# Changing a minibinder against a bacterial 8-oxo-dGTP diphosphatase

Target, 8-oxo-dGTP diphosphatase: MFFVATGLLFDKNNRLLIYLRDDKPTISFPNHWDLFGGIIEEGESPEYALVREVKEEIGIDLISYYKFREYYSDSEDRPNWKYVFFAKIDYLPEELILNEGQRLTSINLKERFNYKFANILGRIIDDFANSELYCNYILKKA

Starting binder: QNDLVIDFDEYKAFLLEKLASYLTPEEAKKFQNDELTAQERSAIIKKYGLDEEALIEEFKEEIRNR

Folding the sequences together gives this model.
């Protein structure tokens, strides 16, 4: 059993940041869309892991973020728990440098079904799109 | 080998039922109040000599039979 921190990061225009995984036969889910995050190290909190991974992957210091849900996944060779967070960031994709993967973009969640997501991420994104948290914290609807 | 996503609230209820005879009152309160991370839940399950992956498979089977 291992543990993963995952971020639903929304850009300046309230669009979800996603990146395209490398097209390599040596990695899981090659050429699939992914979210930022990674493995939680021994003795590391999920929150610290999220901040560390986001810094490593796109070079930003994530300051404000919120818990969404925890998910169990066995769609990989090894079962894992995912801690899912969400946040708004004051950037557009064009302002960021992707340090791993093919490319970075952002999407309106209405477009989510046009993208092939890695692992269980399609379900996670769909759950968030239908949540009050998306409406209240990202879209800021009254 | 299904990509079955676990509903955490249902899994929590399942765990509380399965762990009822093992948990201290303090641990049971933390489970009910969502005061435990996945790492902390896994550590408690392991502490009592239980196999979390087997429990999850049992839970999945219960959901499939609904």
């Amino acid at each position: 059993m291992f543990f993963v921190a995952t971020g639903l990061l929304f850009d300046k225009n309230n669009r979800l940041l996603i990146y395209l995984r490398d097209d390599k036969p040596t990695i899981s889910f090659p050429n699939h869309w992914d979210l930022f995050g990674g493995i939680i190290e021994e003795g590391e909190s999920p929150e610290y892991a999220l901040v560390r991974e986001v810094k490593e992957e796109i070079g930003i210091d994530l300051i404000s973020y919120y818990k969404f849900r925890e998910y169990y996944s066995d769609s990989e060779d090894r079962p894992n728990w995912k801690y899912v967070f969400f946040a708004k960031i004051d950037y557009l994709p064009e302002e960021l440098i992707l340090n791993e993967g093919q490319r970075l973009t952002s999407i309106n969640l209405k477009e989510r079904f046009n993208y092939k997501f890695a692992n269980i991420l399609g379900r996670i994104i769909d759950d968030f799109a239908n949540s009050e948290l998306y409406c209240n914290y990202i879209l800021k609807k009254a | 080998q299904n990509d079955l996503v676990i509903d955490f609230d249902e899994y929590k209820a399942f765990l509380l039922e399965k762990l009822a005879s093992y948990l201290t009152p303090e641990e049971a309160k933390k489970f009910q109040n969502d005061e435990l991370t996945a790492q902390e839940r896994s550590a408690i399950i392991k502490k009592y000599g239980l196999d979390e992956e087997a429990l999850i498979e049992e839970f999945k089977e219960e959901i499939r039979n609904r």

All structures and binding outcomes here are computed predictions, with no measured affinities behind them.

## 1. D7E

The binder's Asp7 sits in a loop and has no lasting contact with the target. What does lengthening it to glutamate do?

Result: Predicted affinity rises sharply, and this mutant becomes the incumbent, the design on which further changes are made. Glu7 lies against target Arg69 and Tyr71. Binder Ile6 and Phe8 gain backbone-to-backbone hydrogen bonds with target Tyr72 and Glu70, respectively, and Phe8 meets target Trp81, although binder Gln39 loses its backbone bond to target Tyr83. The longer side chain probably helps settle this segment alongside the target's strand.

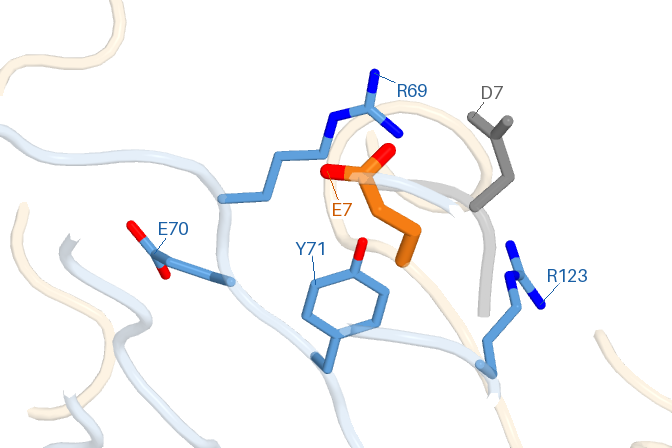
D7E, with the old side chain in gray, the new one in orange, and target Arg69, Glu70, Tyr71 and Arg123 in blue. Here and below, any dashes link polar atoms that lie close in one sampled model; a bond that most other predictions lack is treated as absent in the text.

## 2. I6Y

In the same binder loop, Ile6 pairs its backbone with that of target Tyr72. How does tyrosine fare here?

Result: The mutant ranks far lower than the incumbent. Tyr6 touches target Tyr72, but the backbone bond disappears. Binder Val5 loses target Ile120, and binder Glu7 loses target Arg69 and Tyr71, while binder Thr37 and Gln39 gain contacts with target Tyr83. The bulky ring seems to pull the loop out of alignment.

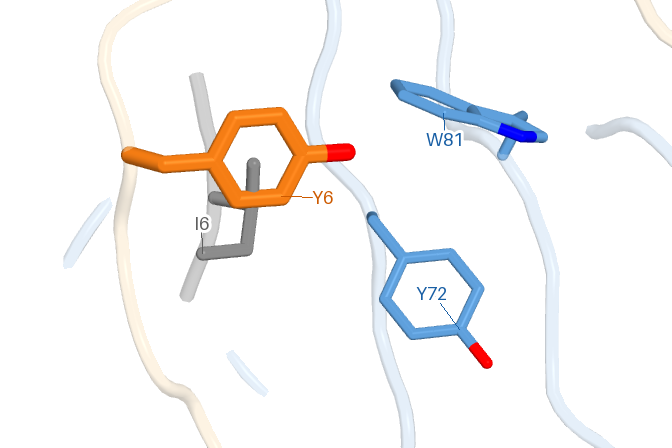
I6Y near target Tyr72 and Trp81, with the old binder laid onto the new pose.

## 3. F8N

Phe8, in binder helix 1, rests against target Glu70 and Trp81 and shares a backbone hydrogen bond with Glu70. What follows from changing it to asparagine?

Result: The mutant is predicted to bind worse and is set aside. Asn8 keeps none of those contacts, and binder Ile56 also loses target Trp81. New hydrogen bonds to target Tyr83 and Glu70 do not compensate. A small polar side chain probably cannot replace the phenyl ring in the hydrophobic cluster around Trp81.

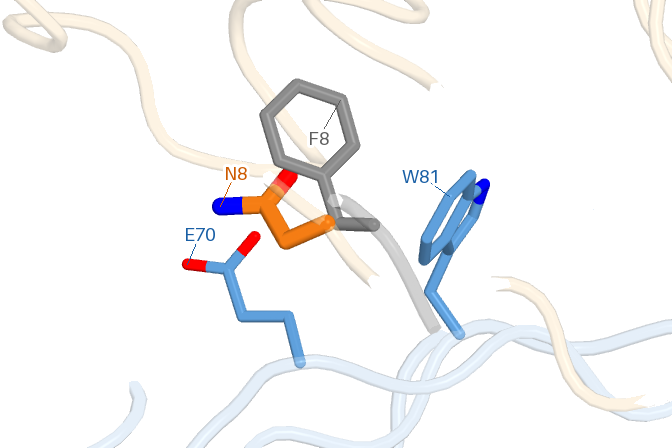
F8N beside target Glu70 and Trp81.

## 4. T37Y, R41Y and K60N

The binder's loop residue Thr37 grazes target Tyr83, while its Arg41 (helix 3) and Lys60 (helix 4) form salt bridges with target Glu70 and Asp74, respectively. What happens with two tyrosines and an asparagine?

Result: Predicted affinity falls steeply, and the incumbent stays. The mutant cannot be placed reliably on the target. Removing the positive partners of two target acids is a plausible cause, as is the added bulk, but the effects cannot be separated.

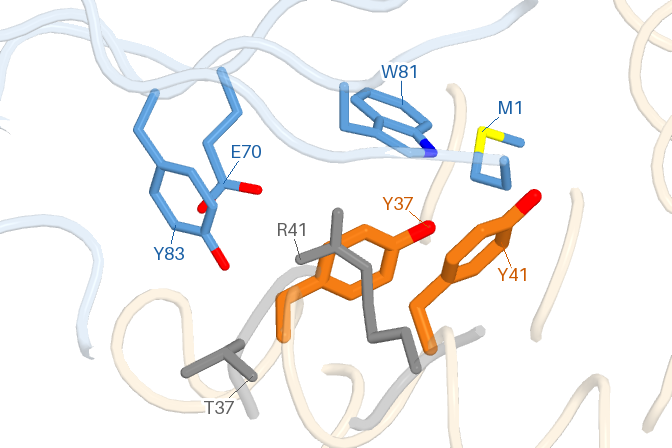
R41Y and T37Y laid onto the earlier design's pose, near target Glu70, Trp81 and Tyr83.

## 5. Q39L

Gln39, in binder helix 3, leans on target Phe3. How does nonpolar leucine compare?

Result: The change is predicted to impair binding and is dropped. Leu39 still meets target Phe3, but binder Ser42 no longer does. The helix may sit a little differently, so that extra hydrophobicity beside the ring brings no net benefit.

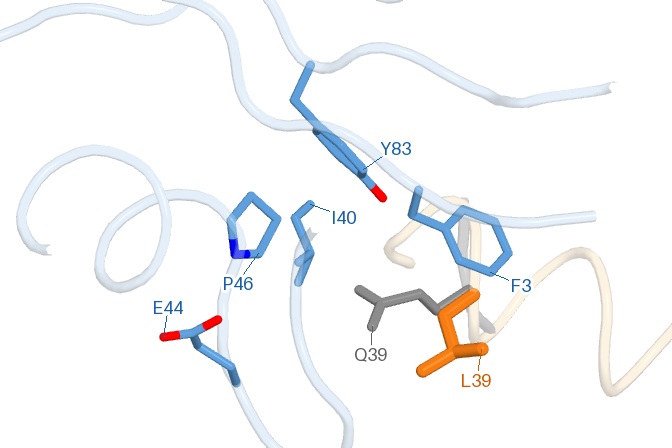
Q39L among target Phe3, Ile40, Glu44, Pro46 and Tyr83.

## 6. E7I, F8M and Q39I

Binder Glu7 contacts target Arg69 and Tyr71, binder Phe8 contacts target Glu70 and Trp81, and binder Gln39 meets target Phe3. What if all three become nonpolar residues without rings?

Result: This mutant is expected to be a much weaker binder and is not kept. Its position on the target is too uncertain for contacts to be read. Altering two residues in the strand-pairing segment may loosen it, though no single change can be blamed.

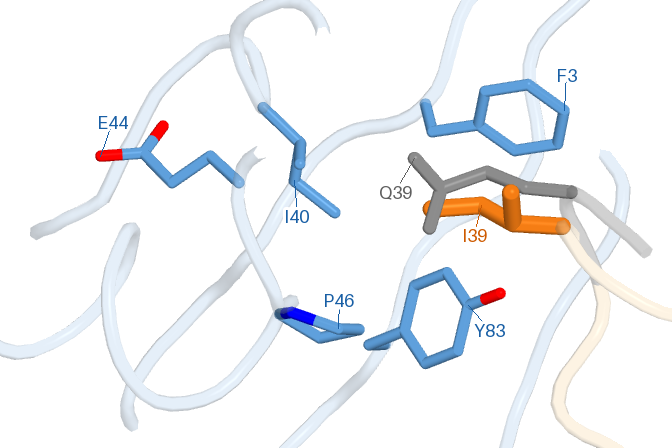
Q39I with target Phe3, Ile40, Glu44, Pro46 and Tyr83.

## 7. L4I

Leu4, in the binder's opening loop, touches target Asp74. Does its isomer isoleucine make a difference?

Result: The ranking is about the same, so the incumbent remains. Ile4 has no persistent target partner, and binder Ser42 loses target Phe3. Neither contact appears essential, which suggests that the Ser42 loss alone does not explain the Q39L outcome.

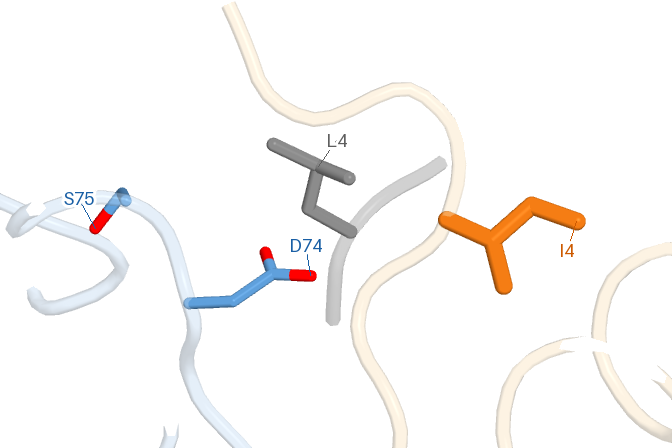
L4I near target Asp74 and Ser75.

## 8. A38P

Ala38, in binder helix 3, nestles against target Phe3, Trp81 and Tyr83, and its backbone hydrogen-bonds to Tyr83. What does proline do here?

Result: The mutant is predicted to bind better and becomes the incumbent. Pro38 gives up the hydrogen bond, keeps the aromatic contacts and also reaches target Glu70. Proline often suits the start of a helix, and its ring may both stiffen this one and fill the aromatic patch more fully.

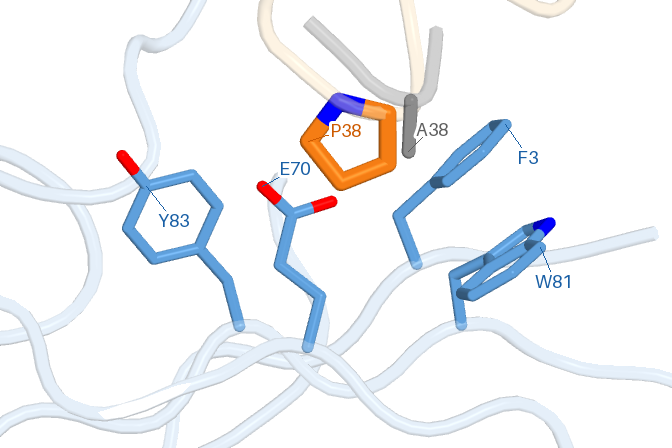
A38P with target Phe3, Glu70, Trp81 and Tyr83.

## 9. I56F

Ile56, in binder helix 4, lies against target Tyr72 and Trp81. How does phenylalanine fare beside these rings?

Result: The mutant ranks far lower and is discarded. No dependable bound arrangement emerges, so contacts cannot supply the reason. The larger, rigid ring may simply not fit the space that isoleucine fills.

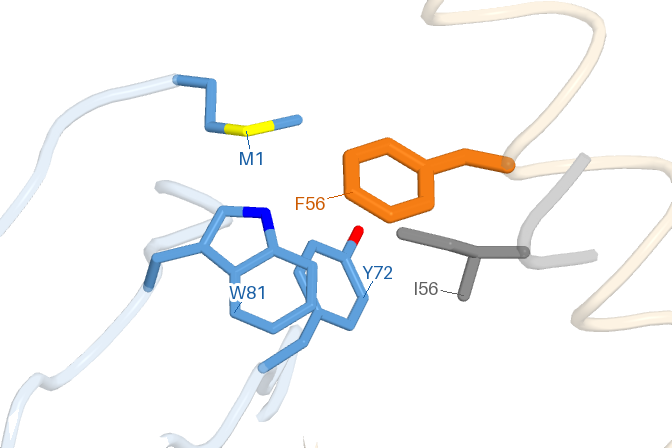
I56F near target Met1, Tyr72 and Trp81.

## 10. L36P, T37N and E52D

In a binder loop, Leu36 brushes target Glu70 and Thr37 rests on target Pro46. Glu52, in binder helix 4, touches target Met1 and hydrogen-bonds to target Trp81. What comes of proline, asparagine and aspartate at these positions?

Result: Predicted affinity falls, leaving the incumbent in place. Pro36 makes no lasting contact, and Asp52 loses the Trp81 bond and only skims Met1. Asn37 keeps Pro46 and adds a hydrogen bond to target Tyr83, while binder Glu53 bonds to the backbone of Met1. The lost Trp81 bond may outweigh these gains, though proline could also strain the loop.

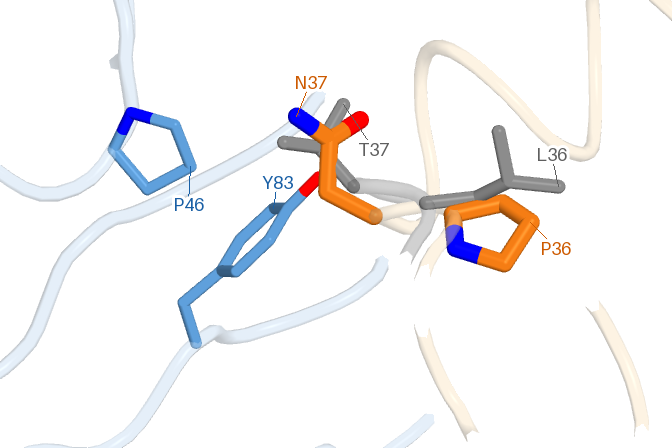
T37N and L36P near target Pro46 and Tyr83.

## 11. L4I, V5I and A13P

In the binder's opening loop, Leu4 now grazes target Tyr72, and Val5 sits against target Ile120 and Arg123. Ala13, in binder helix 1, has no regular target partner. What is the effect of two isoleucines and a proline?

Result: Together the changes are predicted to improve binding, and all three enter the incumbent. Ile5 keeps valine's partners, while Ile4 and Pro13 make no sustained target contact. The larger Ile5 might fit more snugly, but the contacts do not explain the gain or identify its source.

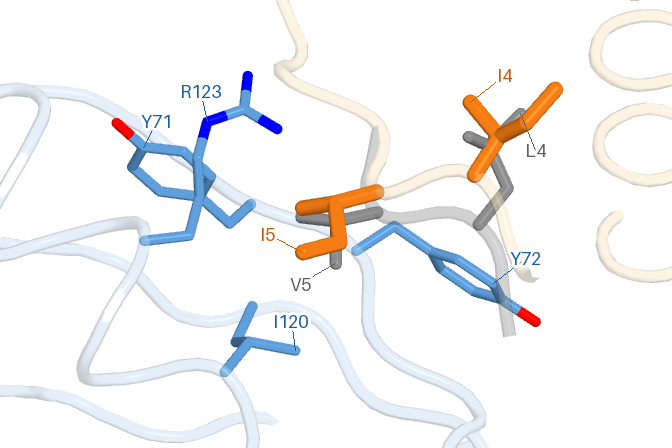
V5I and L4I with target Tyr71, Tyr72, Ile120 and Arg123.

## 12. K29R, E52D and E53L

Lys29, in binder helix 2, does not steadily engage the target. In binder helix 4, Glu52 contacts target Met1 and Trp81, and Glu53 touches target Pro79. How do arginine, aspartate and leucine compare?

Result: The mutant ranks lower and is not carried forward. Arg29 stays unengaged, and Leu53 touches both Met1 and Pro79. Asp52 again loses the Trp81 hydrogen bond and most of its Met1 contact, a likely contributor to the decline. Binder Glu7 gains a salt bridge with target Arg69 but nears the like-charged target Asp127.

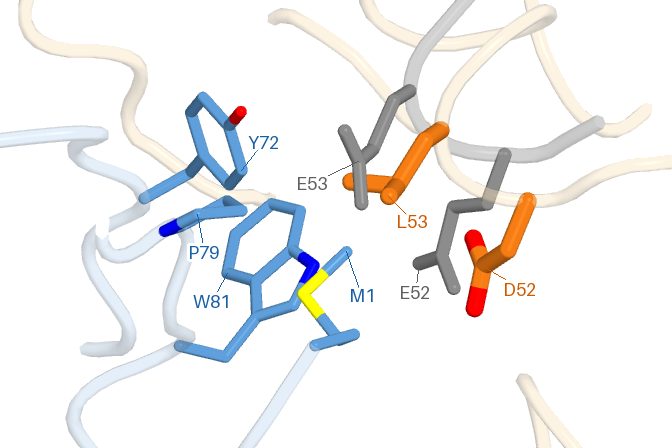
E53L and E52D near target Met1, Tyr72, Pro79 and Trp81.

## 13. E52D

Binder Glu52 lies against target Met1 and hydrogen-bonds to target Trp81. What happens when shortening it is the only change?

Result: The mutant is predicted to bind far worse, and Glu52 stays. Asp52 loses the bond and scarcely reaches Met1, and binder Glu53 loses target Pro79. Binder Glu7 gains salt bridges with target Arg69 and Arg123, while approaching target Asp127. Since aspartate keeps the charge, reach is probably what matters at position 52. The accompanying changes in mutants 10 and 12 may have softened the loss.

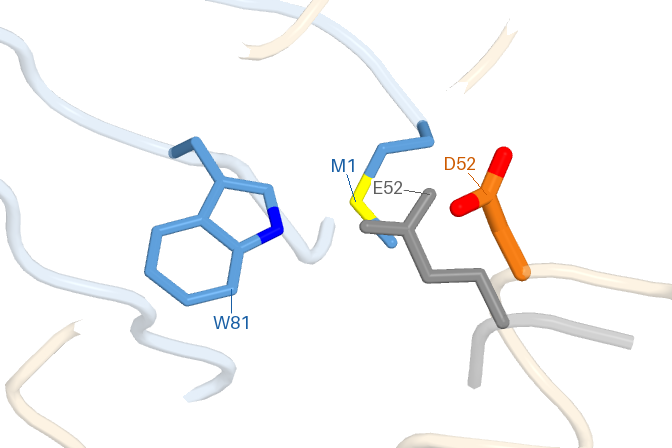
E52D beside target Met1 and Trp81.

## 14. Q32K

Gln32, in binder helix 2, makes no consistent contact with the target. Does a positive charge here matter?

Result: Predicted affinity is essentially unchanged, and the incumbent is retained. Lys32 finds no target partner either, presumably because the position lies outside the interface.

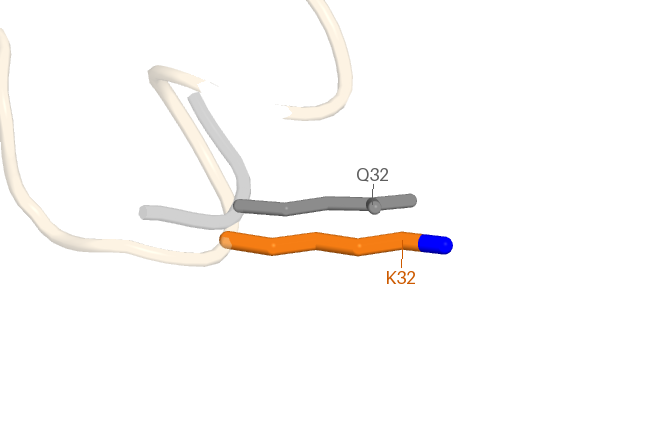
Q32K, with no target residue close enough to be drawn.

## 15. Y11T, Q39L and E53L

Tyr11, in binder helix 1, rests on target Trp81, and binder Glu53 on target Pro79. Binder Gln39 now touches target Phe3 and Ile40 and hydrogen-bonds to the backbone of target Glu44. What do a threonine and two leucines bring?

Result: A much weaker binder is expected, so none of the changes is kept. Thr11 hardly reaches Trp81, Leu39 retains Phe3 and Ile40 but loses the hydrogen bond, and Leu53 adds target Met1. Reduced cover for Trp81 and the missing bond could both contribute.

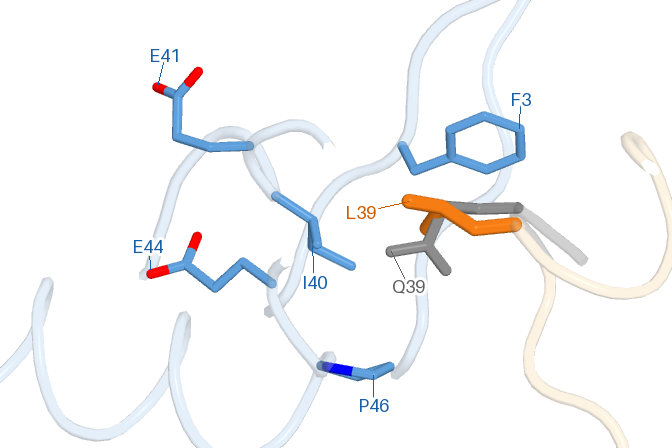
Q39L among target Phe3, Ile40, Glu41, Glu44 and Pro46.

## 16. I5V, Q39E and E53D

Binder Ile5 contacts target Ile120 and Arg123, binder Gln39 contacts target Phe3, Ile40 and Glu44, and binder Glu53 meets target Pro79. What if each becomes a close chemical relative?

Result: The mutant ranks far below the incumbent. Val5 keeps its partners and adds target Tyr71, and binder Lys60 gains target Tyr72. Glu39 keeps Phe3, loses Ile40 and bonds to the backbone of target Gly43 instead of Glu44. Asp53 only brushes target Met1 and Pro79. A new negative charge beside the target's glutamate-rich loop may be unfavorable, although its effect is not isolated.

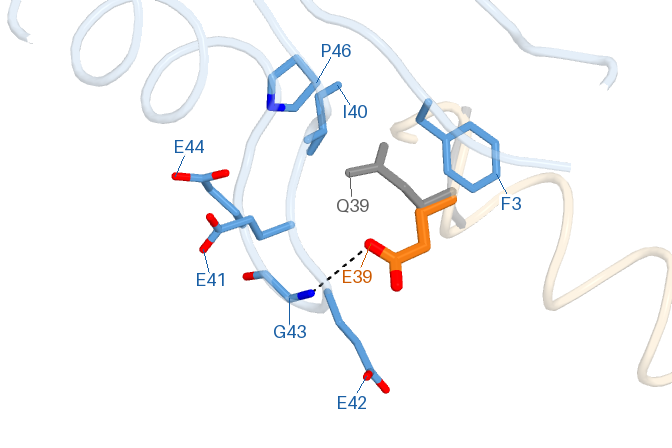
Q39E near target Phe3, Ile40, Glu41, Glu42, Gly43 and Glu44.

## What this target wants from a binder

The best design overall is mutant 11, which carries L4I, V5I, D7E, A13P and A38P. It ranks far higher than the starting binder, and its interface is predicted with confidence.

Final binder: QNDIIIEFDEYKPFLLEKLASYLTPEEAKKFQNDELTPQERSAIIKKYGLDEEALIEEFKEEIRNR

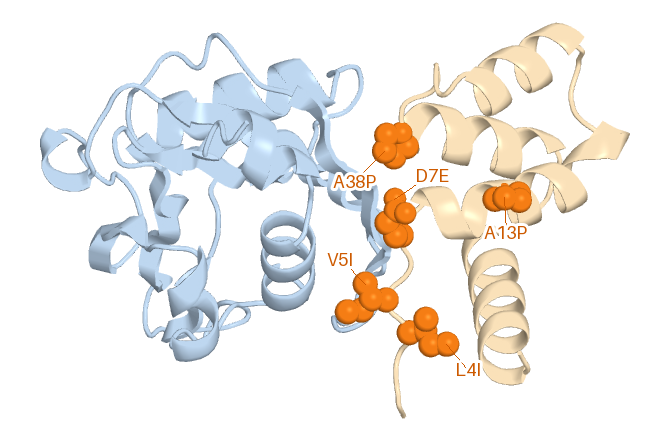
The final complex, with the target in pale blue, the binder in pale orange and the side chains that differ from the start as orange spheres.

The predictions favor a binder whose backbone at positions 6 and 8 pairs with the target's strand at Tyr72 and Glu70. Glutamate is strongly preferred to aspartate at binder position 7, and isoleucine to tyrosine at 6. A branched hydrophobic residue at 5 covers target Ile120 and Arg123.

They also favor a close fit over the target's aromatic patch of Phe3, Tyr72, Trp81 and Tyr83. On the binder, that means an aromatic ring at 8 and probably at 11, proline at 38, and isoleucine rather than phenylalanine at 56.

Around that patch, the favored polar residues are binder Glu52, long enough to hydrogen-bond to target Trp81, and the neutral binder Gln39 beside the target's acidic loop. Binder Arg41 and Lys60 complement target Glu70 and Asp74, although their individual contributions are untested.

The predictions argue against larger rings at binder positions 6 and 56, a small polar residue at 8, leucine at 39 and a shorter acid at 7 or 52. Even with the charge preserved, a difference of one methylene group can have a large effect on predicted binding.